# Refining an antibody Fv against an MmcQ/YjbR family protein

The target is an MmcQ/YjbR family DNA-binding protein from a candidate division KSB1 bacterium. The site in question is largely helical, with neighbouring loops.

Target sequence: MSFRTFAAFCRKLPHATEDVKWETNLVFSIGSKMFAVFELPDISHVSFRTTPWLFSTLIGKDGIEPAPYLARYNWVLVTQPKALPAAMLKQLLRESYQLVAAGLPTKKRKELGLQEASVSKKNPAPKRARTKR

Starting Fv: VH: EVQLVESGGGLVQPGGSLRLSCSASGFNLSAYMMHWVRQVPGKGLVWISFTWGFFNVIAYADSVRGRFIISRDNAKNTLYLEMNNLRGEDTAVYYCARGFNRLDDWGQGTLVTVSS VL: DIQLTQSPDSLAVSLGERATINCKSSQSLFDDKININLLNWYQQRPGQPPRLLIHWASKRASGVPDRFSGSGFGTDFTLTITSLQAEDVAIYYCQQVLNKVLTFGQGTKLEIK

Every structure and outcome here comes from computational prediction, not measurement. Numbering runs sequentially along each chain, without an antibody numbering scheme. The starting Fv, which has no reliable predicted pose, is the first lead.

## Round 1: heavy-chain N101Y

N101Y puts an aromatic ring in place of a small amide in CDR-H3, where no contacts can yet be assigned. With this substitution, the binder is predicted to underperform the current lead. The pose remains uncertain, so contacts offer no explanation, and N101 stays.

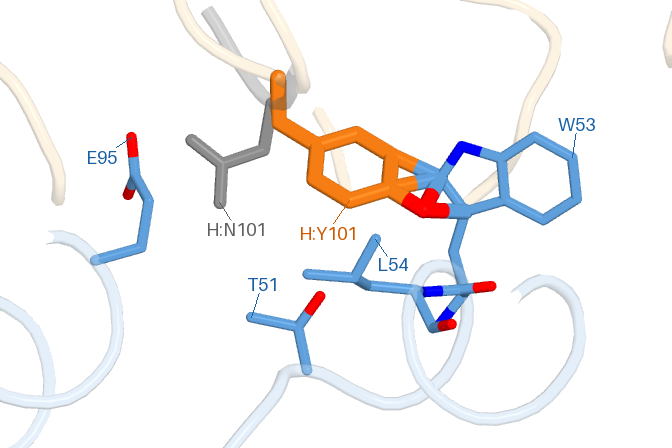
Heavy-chain N101Y, with the old side chain in gray, the new one in orange and target T51, W53, L54 and E95 in blue. In every panel, a dashed line is a polar contact in that particular model; the description keeps to bonds found in a majority of the models.

## Round 2: heavy-chain Y32W and F100R

Y32W enlarges a CDR-H1 aromatic, and F100R trades a CDR-H3 ring for a positive charge. Neither old residue has known partners at this stage. Carrying both, the binder is expected to attach less firmly. It still has no dependable pose, and the pair is dropped without either being singled out.

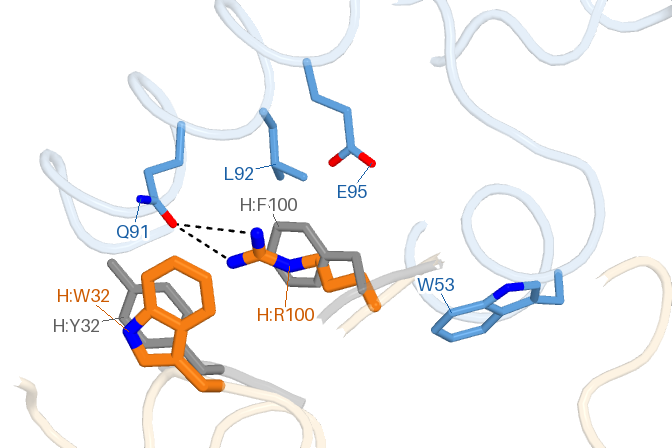
Heavy-chain Y32W and F100R with target W53, Q91, L92 and E95.

## Round 3: light-chain K33Y and I34V

In CDR-L1, whose contacts are also unresolved, K33Y removes a charge and I34V trims a hydrophobic side chain. Judged against the current lead, this variant's predicted hold is looser. No trustworthy pose emerges to show why, and neither substitution is kept.

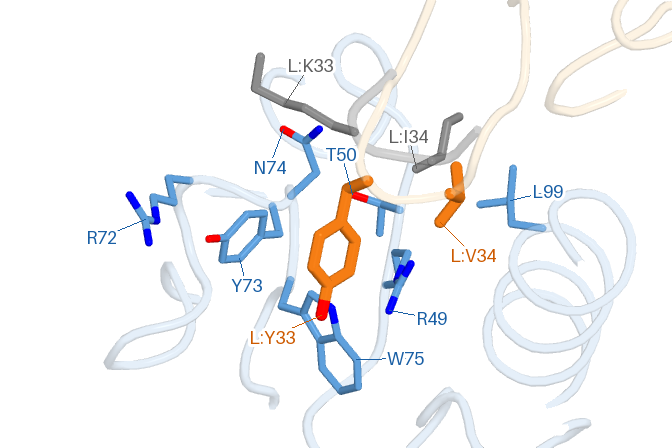
Light-chain K33Y and I34V with target R49, R72, Y73 and L99.

## Round 4: light-chain K33R

K33R keeps the charge of that same unplaced lysine but spreads it over a broader guanidinium group. As long as it is included, the binder is expected to trail the current lead. The pose is again too uncertain to interpret, and lysine stays.

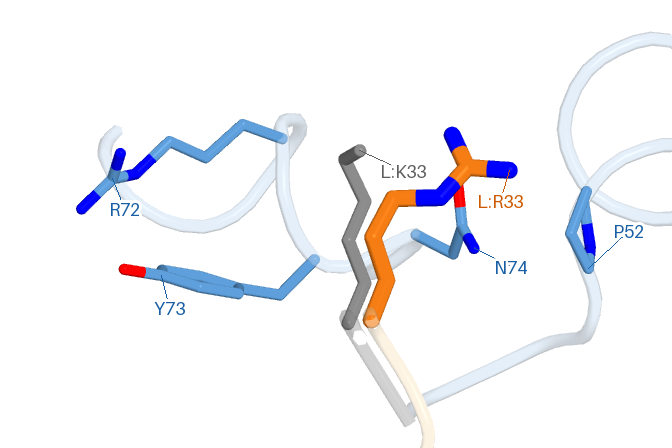
Light-chain K33R with target P52, R72, Y73 and N74.

## Round 5: heavy-chain R102K and light-chain K59F

R102K exchanges one basic residue for another in CDR-H3, while K59F makes a CDR-L2 position aromatic. Neither old residue can be placed against the target. Carrying the pair, the binder is predicted to attach more firmly, and it becomes the current lead.

There is now a credible pose. Heavy-chain K102 forms a salt bridge with target E95 and a hydrogen bond to target Q98, while light-chain F59 rests against target Q115. Charge pairing on the helix and packing on the loop could both help, but their contributions cannot be separated.

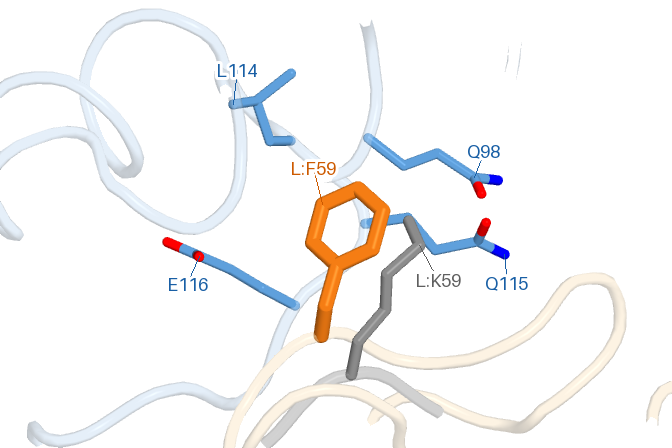
Light-chain K59F with target Q98, L114, Q115 and E116.

## Round 6: heavy-chain K102F and light-chain K33L

Two lysines turn hydrophobic: heavy-chain K102, the partner of target E95 and Q98, and light-chain K33, which lies against target Y73. Compared with the current lead, the variant's modelled hold is looser, so both lysines stay.

The pose becomes unreliable again. Phenylalanine cannot supply the salt bridge or hydrogen bond, which is a plausible cause, though K33L may share the blame.

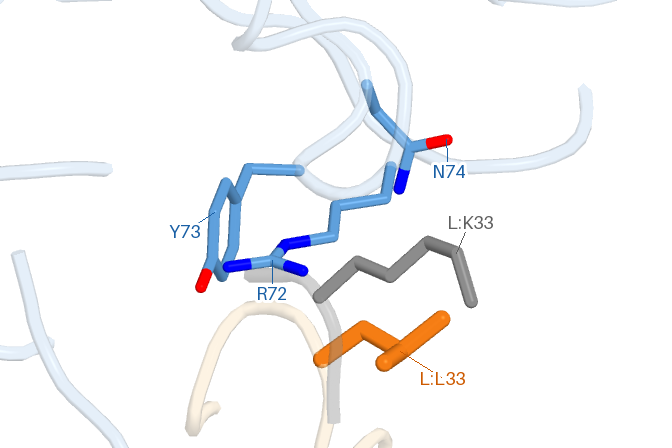
Light-chain K33L with target R72, Y73 and N74.

## Round 7: light-chain L38Y

L38Y lengthens a CDR-L1 side chain that only grazes target T51. With tyrosine included, the binder is predicted to outbind the current lead, and the substitution is carried forward.

The pose shifts, and the ring packs against target T51 and P52. It probably fills space that leucine cannot reach, and aromatic faces generally sit well against proline.

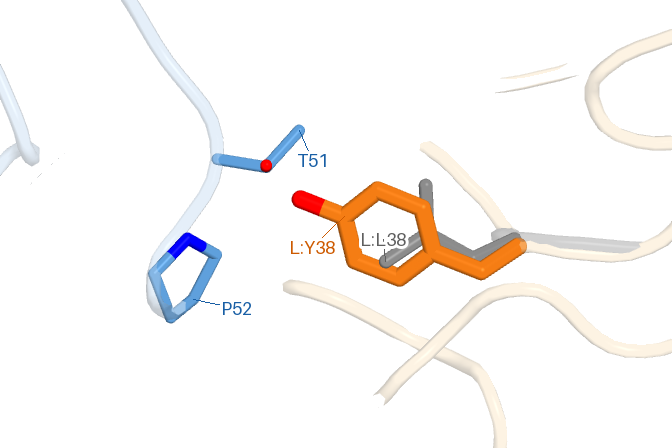
Light-chain L38Y with target T51 and P52, the old binder overlaid on the new pose.

## Round 8: light-chain I36L

I36L moves the branch point of a CDR-L1 side chain that touches target A102. Carrying it, the binder is expected to attach about as firmly as before, so the current lead is unchanged.

In a shifted pose, leucine reaches target L99, A102 and G103, and light-chain R18 and S58 gain hydrogen bonds to the target's S118–K121 stretch. Meanwhile, heavy-chain F54, F100 and K102 lose contacts with target K61, L92 and Q98, respectively. The gains and losses may cancel.

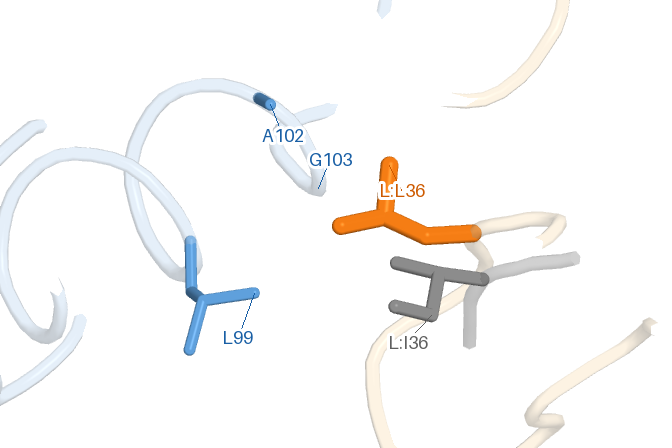
Light-chain I36L with target L99, A102 and G103.

## Round 9: heavy-chain N56D

N56D adds a negative charge at a CDR-H2 position with no consistent target contact. Judged against the current lead, the predicted hold is neither firmer nor looser. Although the pose moves, aspartate finds no steady partner either, which likely explains the result. It is not kept.

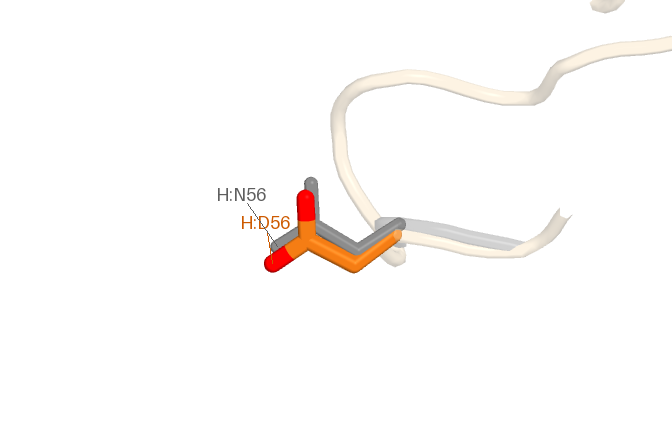
Heavy-chain N56D, with no target residue near enough to draw.

## Round 10: heavy-chain F100S and light-chain V101P

F100S removes a CDR-H3 ring that leans on target Q91 and L92, and V101P alters a CDR-L3 residue without stable target contacts. With both included, the binder is predicted to outbind the current lead, and it takes over.

The pose shifts. Heavy-chain S100 hydrogen-bonds to target E95, and heavy-chain N101 to target W53. Light-chain I36 and L98 gain packing against target G103 and P52, respectively, while heavy-chain A31, F54 and F55 give some up. A small polar residue may let CDR-H3 settle against the helix. Light-chain P101 has no steady contact but could shape its loop, so the credit belongs to the pair.

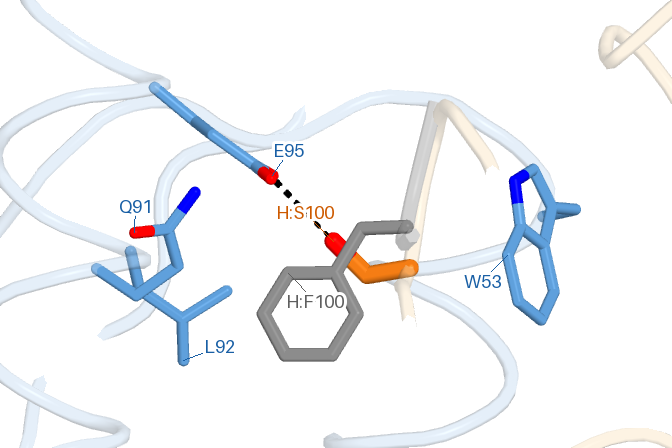
Heavy-chain F100S with target W53, Q91, L92 and E95.

## Round 11: light-chain Y38W

Y38W enlarges the ring that covers target T51 and P52. Carrying tryptophan, the binder is expected to attach less firmly, so tyrosine stays.

The indole touches target T51 and L99 but leaves P52. The pose moves, and heavy-chain S100 and N101 lose their hydrogen bonds to target E95, T51 and W53. Size seems to have an optimum here: leucine falls short, while tryptophan disturbs the fit of the other chain.

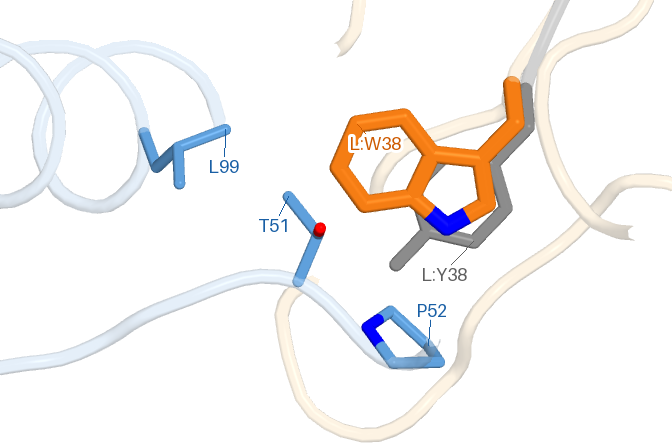
Light-chain Y38W with target T51, P52 and L99, the old binder overlaid on the new pose.

## Round 12: light-chain I36E

I36E places a carboxylate where isoleucine meets target A102 and G103. Against the current lead, this variant's predicted hold is far looser, and it is discarded.

Glutamate retains only target A102, and heavy-chain N101 loses its hydrogen bond to target W53. The likely cost is stripping water from a charge beside a nonpolar patch that cannot compensate for it.

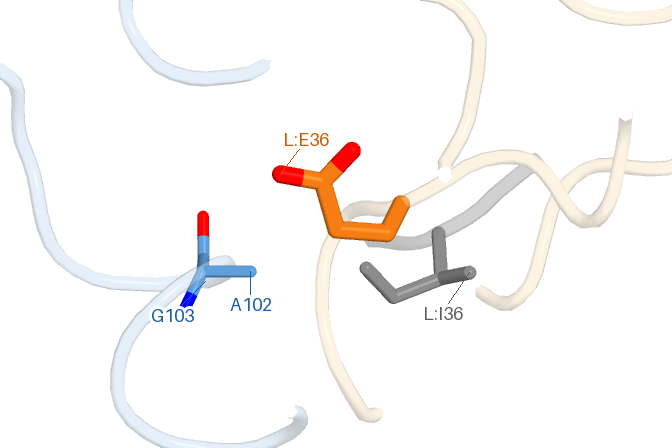
Light-chain I36E with target A102 and G103, the old binder overlaid on the new pose.

## Round 13: light-chain I36L

I36L returns, now in a lead that carries the round 10 substitutions and whose isoleucine touches target A102 and G103. With leucine included, the binder is predicted to outbind the current lead, and it is kept.

Leucine again spans target L99, A102 and G103, this time without the heavy-chain losses of round 8, which may explain the different result. Light-chain R60 and G70 also gain backbone hydrogen bonds to target Q115 and S118. Those appear in the losing variants of rounds 11 and 12 too, so the added packing is the likelier reason.

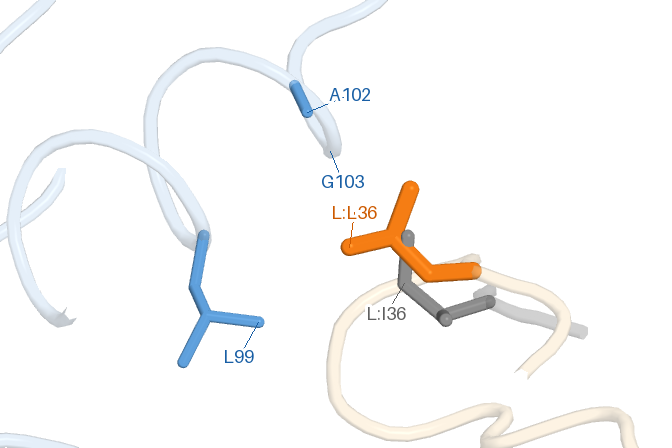
Light-chain I36L with target L99, A102 and G103, the old binder overlaid on the new pose.

## Round 14: heavy-chain F54V and light-chain F59M

Two rings are replaced. Heavy-chain F54 in CDR-H2 touches target L84, P85 and M88, and light-chain F59 touches target A102, R109 and Q115–A117. Carrying both substitutions, the binder is expected to attach with roughly equal firmness, and the current lead stands.

Valine keeps only target P85, while methionine keeps everything except target Q115. Heavy-chain F50 replaces heavy-chain W52 against target T57. The contacts do not clearly explain why the lost packing costs so little.

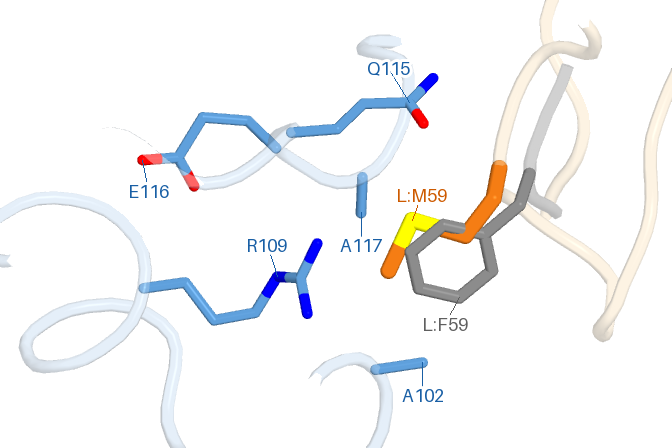
Light-chain F59M with target A102, R109, Q115, E116 and A117.

## The resulting design

The best design is the round 13 lead, carrying heavy-chain F100S and R102K with light-chain I36L, L38Y, K59F and V101P. It has a confidently modelled interface and is predicted to bind far better than the start.

Final Fv: VH: EVQLVESGGGLVQPGGSLRLSCSASGFNLSAYMMHWVRQVPGKGLVWISFTWGFFNVIAYADSVRGRFIISRDNAKNTLYLEMNNLRGEDTAVYYCARGSNKLDDWGQGTLVTVSS VL: DIQLTQSPDSLAVSLGERATINCKSSQSLFDDKINLNYLNWYQQRPGQPPRLLIHWASFRASGVPDRFSGSGFGTDFTLTITSLQAEDVAIYYCQQVLNKPLTFGQGTKLEIK

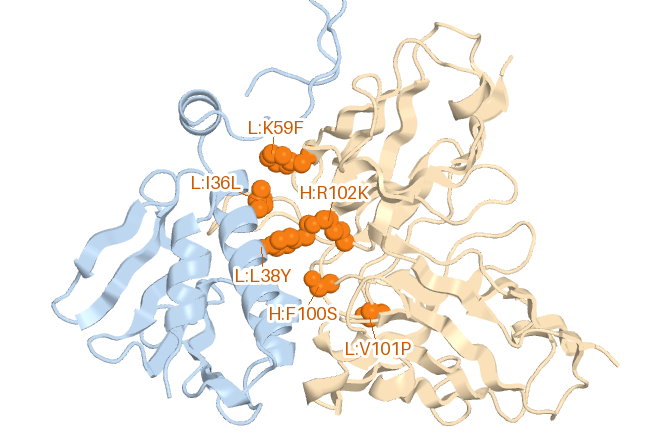
The final complex, with the target in pale blue, the binder in pale orange and the substituted side chains as orange spheres.

## What this target wants

The predictions favor hydrophobic coverage around target W53, L58 and M88. Heavy-chain M33 and F50 and light-chain K100 and L102 surround target W53, while heavy-chain W52, F54 and F55 cover the adjoining surface. In CDR-H3 they favor small polar residues, with heavy-chain S100 bonding to target E95 and heavy-chain N101 to target T51 and W53. Heavy-chain K102 arrives with the first credible pose, but its salt bridge is absent from the final model.

On the light chain, the best-isolated preferences are tyrosine at 38, against target T51 and P52, and leucine at 36, against target L99, A102 and G103, although leucine's advantage depends on the rest of the design. Light-chain 59 appears to accept phenylalanine or methionine, and the backbone on either side hydrogen-bonds to target Q115 and S118.

Above all, the predictions argue against a negative charge at light-chain 36, and also against tryptophan at light-chain 38. Tyrosine at heavy-chain 101 and replacements of light-chain K33 look unfavorable too, though that evidence comes from uncertain poses and, in part, paired substitutions.